# A minibinder for a molybdenum cofactor carrier

The surface that this binder covers, on a molybdenum cofactor carrier from Bacteroidota, is a β-strand flanked by helices and a loop. Hydrophobic side chains run through its middle, and charged ones line its margins. The binder has 79 residues and meets this surface with three strands. All structures described here, and every gain, loss or tie, come from computation rather than measurement.

Target sequence: MHIPKQIISGGQTGVDRGALLAAKELGISIGGWCSPNREAEDGKIPLEFDLKESPYERSNAASHVARSLRTEWNVRDSDATLILMPETHHLDPGTKWTIDCCIAMNKAYLICDPHEKESKYNIQNWLKEHGPSILNVAGPSESNAPGIQNATKELLKLILSE

Starting binder: REIKSITLKRRLLLSEDDGAVFYFEGFAVDEDGETSTLSQAFVEDSGDWTEEEIEEKMDEAQEVFEEKLEEVVEKFEER

A model of the two together, with the target as the first chain:
Amino acid sequence: MHIPKQIISGGQTGVDRGALLAAKELGISIGGWCSPNREAEDGKIPLEFDLKESPYERSNAASHVARSLRTEWNVRDSDATLILMPETHHLDPGTKWTIDCCIAMNKAYLICDPHEKESKYNIQNWLKEHGPSILNVAGPSESNAPGIQNATKELLKLILSE
Amino acid sequence: REIKSITLKRRLLLSEDDGAVFYFEGFAVDEDGETSTLSQAFVEDSGDWTEEEIEEKMDEAQEVFEEKLEEVVEKFEER
Repeated sequence: MHIPKQIISGGQTGVDRGALLAAKELGISIGGWCSPNREAEDGKIPLEFDLKESPYERSNAASHVARSLRTEWNVRDSDATLILMPETHHLDPGTKWTIDCCIAMNKAYLICDPHEKESKYNIQNWLKEHGPSILNVAGPSESNAPGIQNATKELLKLILSE
Repeated sequence: REIKSITLKRRLLLSEDDGAVFYFEGFAVDEDGETSTLSQAFVEDSGDWTEEEIEEKMDEAQEVFEEKLEEVVEKFEER
């Protein structure tokens, strides 16, 4: 089983926050780029998450997408990106930008539904094949996919503890 | 090695605005349960496409993915 040395995300509610919470509970190093002023849907990102603020909110390549700069930089600064997205969810602009960045930068990525039973094994096999030292985790916010934060946290705890 | 199964899954990710992502996964499993996988996203500007047009384009993308998957399986057999 491969366990990344570091898990990074943007610190937003939902998938981002679930990943950081799982990593902290397992003692895995956390990091990543967050929005200027540490802003997230639920207020300021707690300081216990050791994230760096991007200098701008938006990337010039995706000025129409909120938080696009830190999203782009998290793909850039990782070895691979895991995208957690429920089957029933429409693709939000931020998650689509993550996919676009992975493709443009030729970075390894995997898209899974965190509610599917098979996702654990698919992610474990993918981690074994790619062996990322720094894993970026991305997906919708809690407001866009209610329940996704806890689903992400529990899935990653299960995957990365074995 | 001997390949015991090859499966393919596909997933359509529709954006509200102007896009679709066709996502494919292929899984090859050998006689010992070891796996080799391929995944690939195809980003499309689906704009005004009907459901039928989306299916046609997704079928076209699947053919491209299947060719790549065949190469992955061949390499897996040889390892």

In the starting model, binder L13, V21, Y23 and A41 cover a hydrophobic patch formed by target L91, Y109, L110 and I111. Around it, binder K9 and E34 form salt bridges with target E118 and K128, respectively. Each variant is compared with its parent sequence, the best design up to that point. Substitutions always refer to the binder.

1. The first variant combines L14→I, S36→N and A41→T. In the parent sequence, L14 pairs its backbone with that of target L91, S36 hydrogen-bonds to target E129, and A41 rests against target Y109 and bonds to it through the main chain. The combination is computed to be highly unfavorable, and no reliable binding geometry emerges. The added β-branches may crowd close backbone contacts, but the substitutions cannot be judged separately.

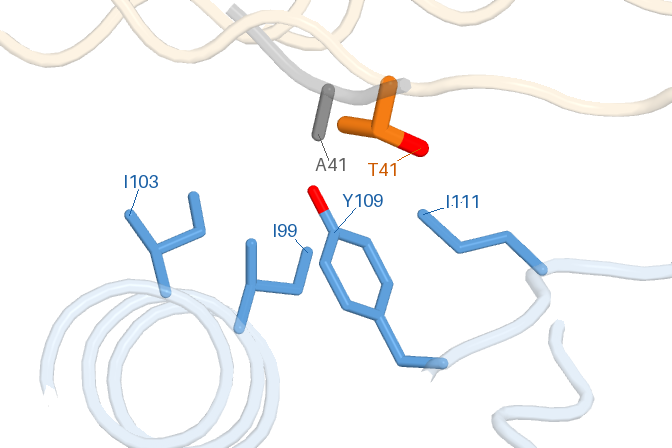
A41→T is shown with target I99, I103, Y109 and I111, with the old side chain in gray, the new one in orange and target residues in blue. Throughout, dashed lines are the polar contacts of just the one model drawn; only those that persist from model to model count as bonds in the text.

2. V43→S replaces a valine that only grazes target K96, I99, D100 and I103. Predicted affinity rises. The serine hydrogen-bonds to target K96 and D100, while binder D45 gains a salt bridge to that lysine and binder V21 settles against target I99. A small hydroxyl group probably suits this charged side of the helix better than valine's methyl groups do. This variant becomes the parent sequence.

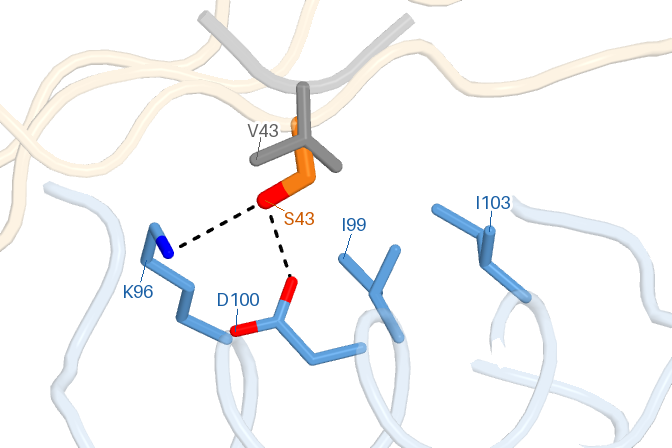
V43→S is shown beside target K96, I99, D100 and I103.

3. R11→G removes an arginine that hydrogen-bonds to the backbone of target M85 and forms a salt bridge with target E87. The modelled interaction gets much weaker. Glycine makes no lasting contact with the target, so the likely cost is the loss of a polar anchor, perhaps with some loosening of the binder's first strand.

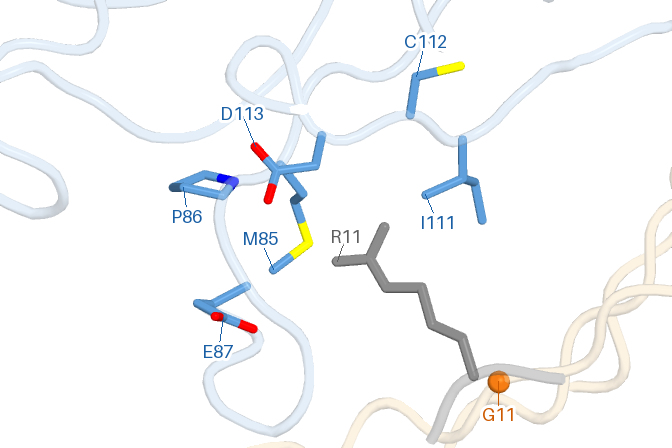
R11→G appears with target M85, P86, E87 and I111.

4. R11→K puts a lysine in place of the same arginine, the partner of target M85 and E87. This variant is predicted to bind more weakly. The lysine only brushes target E87 and I111. Positive charge alone seems insufficient, presumably because lysine lacks arginine's reach and its broad array of hydrogen-bond donors.

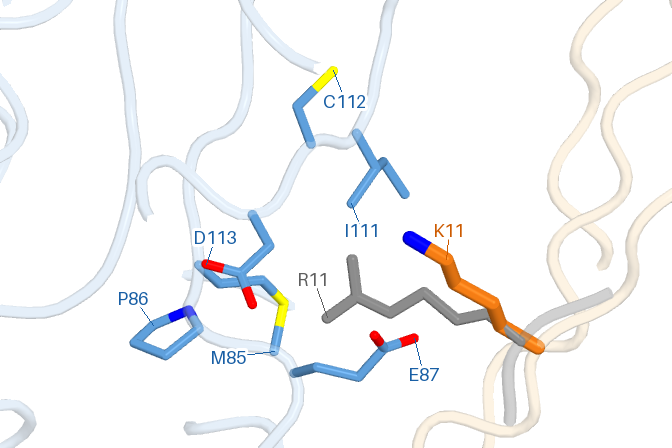
R11→K appears with target M85, P86, E87 and I111.

5. E16→D, D18→Y and S39→A alter lightly engaged positions. E16 has no persistent partner, D18 skims target P93 and K96, and S39 skims target Y109 and L110. The modelled interface improves. The new tyrosine lies against target H64 and P93, whereas binder D16 and A39 make only glancing contact. Elsewhere, binder E34 gains a salt bridge to target K128. The ring's packing may help, although its share is not isolated. All three substitutions are carried forward.

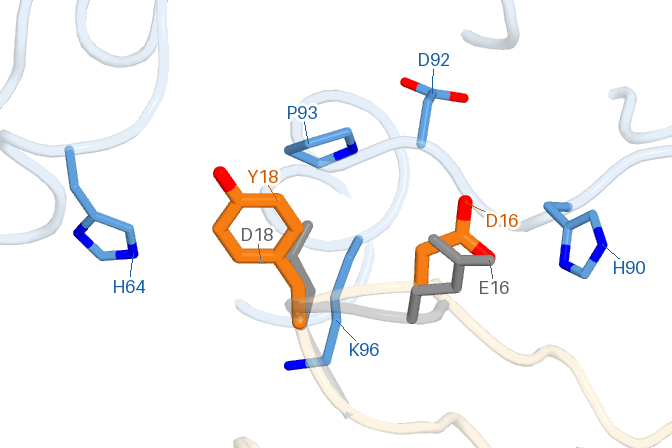
D18→Y and E16→D are drawn with target H64, H90, D92, P93 and K96.

6. F27→Y adds a hydroxyl to a second-strand ring that lies against target N122. Predicted affinity is essentially unchanged. Tyrosine keeps the same contact, which suggests that the ring does the work and the hydroxyl adds little. The parent sequence retains phenylalanine.

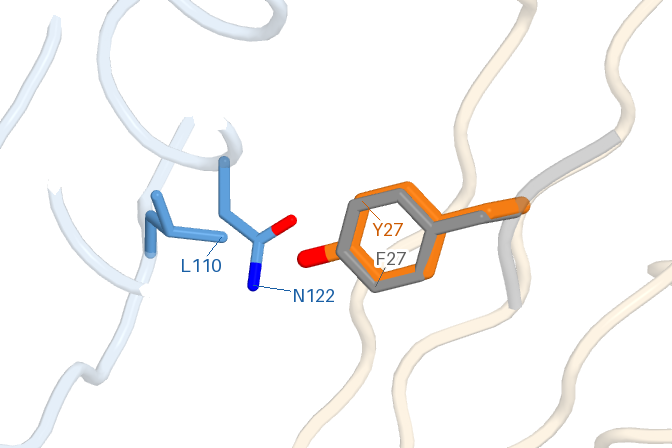
F27→Y is shown near target L110 and N122.

7. R11→K, L14→Y and T37→L come together. R11 engages target M85 and E87, L14 pairs with the backbone of target L91, and T37 hydrogen-bonds to target E129 through both side chain and backbone. Predicted affinity falls sharply, and the binder shifts position. The lysine keeps the salt bridge but not the bond to target M85. The tyrosine keeps the backbone pairing and adds a bond to target H90, while the leucine merely grazes target L110. Lost hydrogen bonds at positions 11 and 37 plausibly contribute.

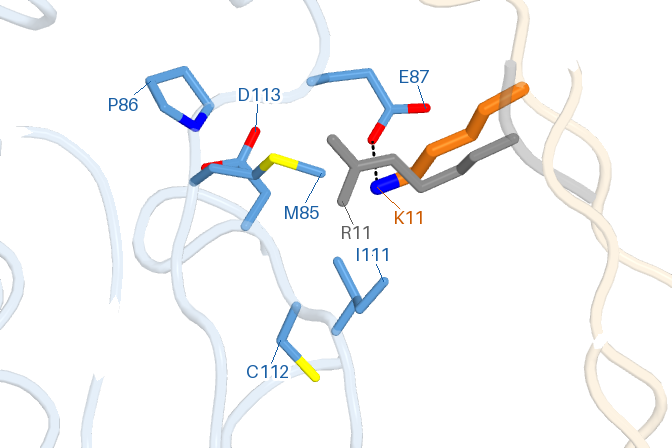
R11→K is drawn among target M85, E87, I111 and D113.

8. R11→K and L14→Y, at the contacts with target M85, E87 and L91, are now joined by Y18→G, which removes the ring lying on target H64 and P93. The set is computed to be unfavorable. Lysine again keeps only the salt bridge, binder Y14 pairs with the backbones of target H89 and L91, and glycine finds no steady partner. The decline is consistent with that of R11→K alone, though the other substitutions may also matter.

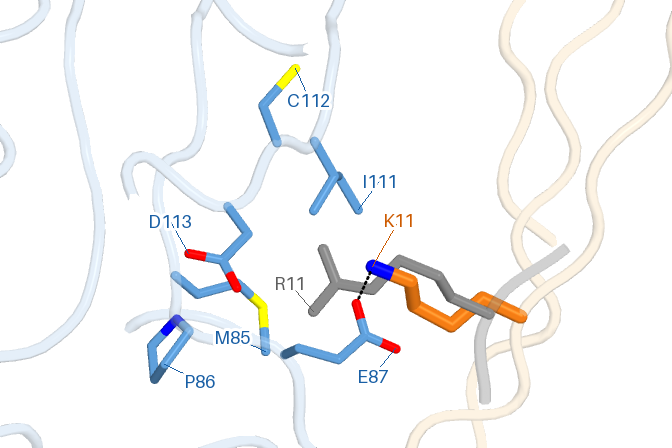
Target M85, E87, I111 and D113 are shown around R11→K.

9. This variant carries R11→H, A39→F and S43→H. In the parent sequence, R11 bonds to target M85 and E87, A39 lightly touches target Y109 and L110, and S43 bonds to target K96 and D100. The modelled interface deteriorates severely, leaving the binder's placement uncertain. Histidine may be too short to replace arginine, and rings may not fit at the two small positions, but no dependable contacts are available to test either idea.

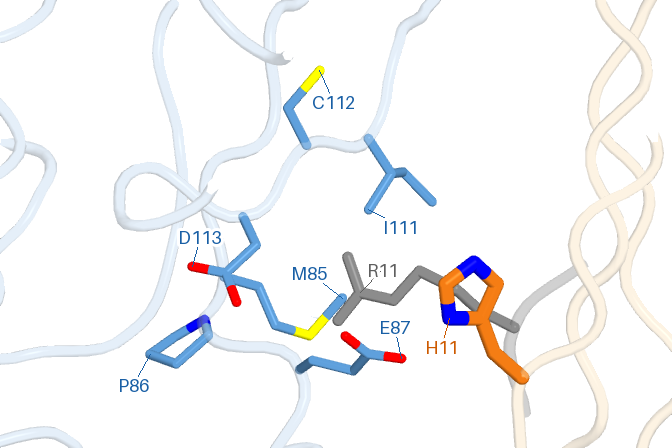
R11→H is shown with target M85, P86, E87 and I111.

10. L14→I, E34→K and S43→L change residues that bond, respectively, to the backbone of target L91, to target K128, and to target K96 and D100. The variant is predicted to bind far more weakly and has no well-defined bound position. A lysine at 34 would be expected to repel target K128, and leucine cannot supply serine's side-chain hydrogen bonds. Either could contribute.

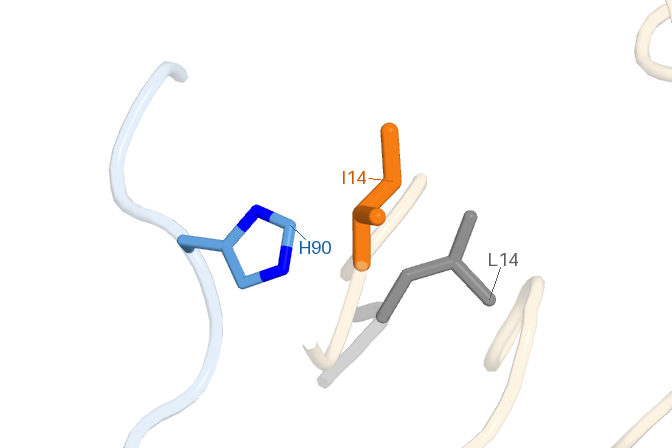
L14→I is drawn next to target H90.

11. L12→P, S15→A and Y18→G are made together. L12 has no steady target partner, S15 touches target L91 and hydrogen-bonds to its backbone, and Y18 lies on target H64 and P93. The modelled interaction gets stronger. Alanine stays against target L91, proline and glycine make no lasting contact, and binder D16 gains a hydrogen bond to target H90. Other contacts disappear, including the bond from binder R11 to target M85, so the contacts do not readily explain the gain. Proline and glycine may favor a backbone shape that fits the target loop. All three substitutions enter the parent sequence.

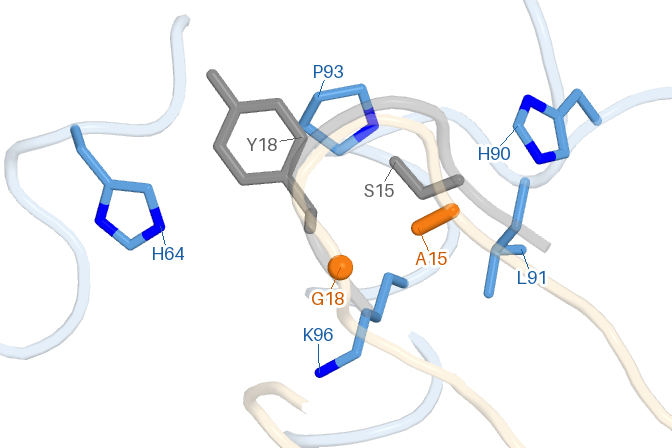
S15→A and Y18→G appear with target H64, H90, L91, P93 and K96.

12. L14→Y, on its own, enlarges the residue whose backbone pairs with target L91. Predicted affinity drops steeply, and the complex can no longer be modelled with confidence. Tyrosine preserves that pairing in variants 7 and 8, so its effect probably depends on its surroundings. The strand, now containing P12, may be less able to accommodate the ring.

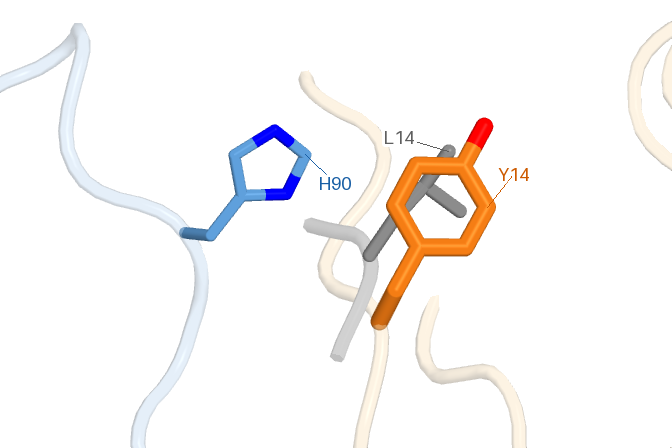
L14→Y is drawn next to target H90.

13. F27→Y, T37→W and A39→W replace residues that respectively lie against target N122, bond to target E129, and skim target Y109 and L110. The result is computed to be strongly unfavorable, with no trustworthy arrangement of the two chains. Because F27→Y is neutral in an earlier parent sequence, the tryptophans are the likelier cause. They remove the threonine hydroxyl and may overfill the space along the binder's third strand.

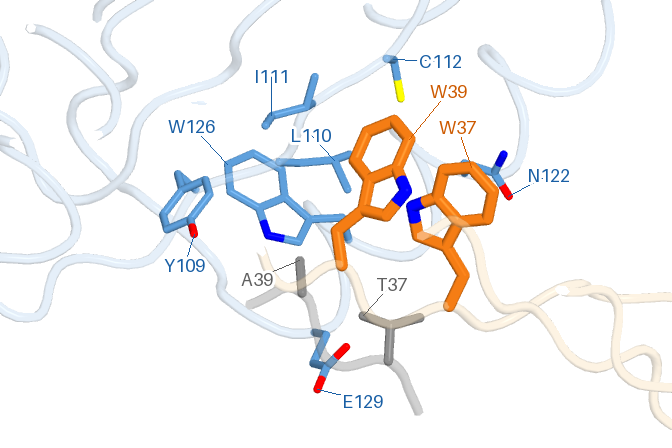
T37→W and A39→W are shown with target Y109, L110, N122, W126 and E129.

14. L13→F and L14→Y alter neighbors that meet target L91 through side chain and backbone, respectively, while F27→L replaces the ring on target N122. The modelled interaction becomes far weaker, and the binder finds no convincing position. L14→Y alone has a similar effect on this parent sequence, so little can be inferred about the other two substitutions.

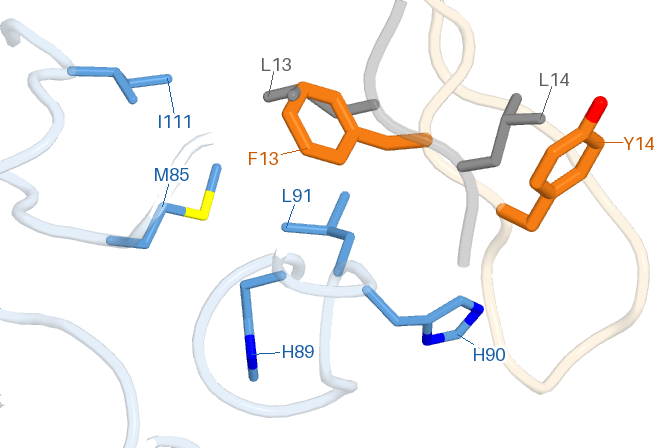
L13→F and L14→Y appear with target M85, H89, H90, L91 and I111.

15. T37→L, A39→S and E55→L are combined. T37 bonds to target E129, A39 lightly touches target Y109 and L110, and E55 sits in a binder helix without a steady target partner. The modelled interface deteriorates markedly. None of the new residues holds a contact, and binder K9, F27 and E34 lose their respective partners, target E118, N122 and K128. Removing the threonine may help release this whole target helix, though that substitution is never tested alone.

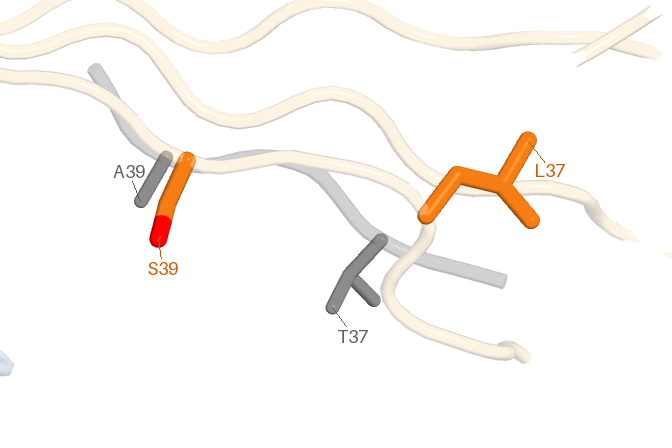
T37→L and A39→S are shown with the old binder superimposed on the new pose, with no target residue near enough to draw.

16. L8→K, L14→Y and T37→L change a leucine with no persistent target contact, the backbone partner of target L91, and the threonine bonded to target E129. Predicted affinity falls greatly, and no credible bound structure results. L14→Y could account for this by itself, and T37→L may add to the loss. The effect of L8→K remains unknown.

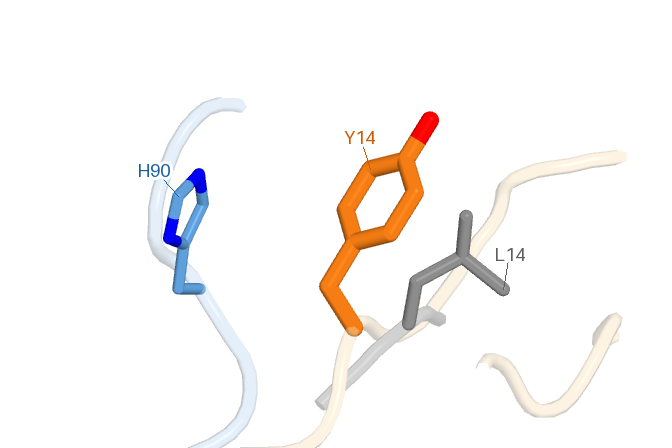
Target H90 is shown beside L14→Y.

The best design overall is variant 11, which is predicted to bind far more tightly than the starting binder. It differs from the start by L12→P, S15→A, E16→D, D18→G, S39→A and V43→S.

Final binder: REIKSITLKRRPLLADDGGAVFYFEGFAVDEDGETSTLAQAFSEDSGDWTEEEIEEKMDEAQEVFEEKLEEVVEKFEER

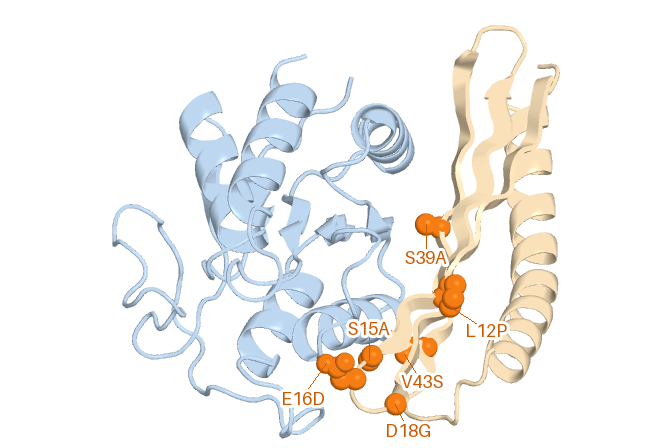
The final complex is shown with the target in pale blue, the binder in pale orange, and side chains that differ from the start as orange spheres.

The predictions favor a binder that covers the target's hydrophobic center and fastens it with polar contacts. Binder L13, A15 and V21 gather around target L91, binder Y23 lies on target I111, and the small binder A41 fits against target I103 and Y109. Single substitutions give the clearest guidance. They favor serine over valine at position 43, facing target K96 and D100, and arginine over lysine or glycine at 11, facing target E87. Leucine is preferred to tyrosine at 14, where the backbones pair, while either phenylalanine or tyrosine serves at 27.

With less direct support, the models favor threonine at 37 for target E129, aspartate at 16 for target H90, and a small residue at 39. They also retain complementary charges at the margins, with binder K9, E34 and D45 opposite target E118, K128 and K96. The changes to avoid, on these predictions, are shortening the arginine, adding bulk at 14 or along the contact face of the third strand, and replacing the hydroxyl groups at 37 and 43 with hydrophobic side chains.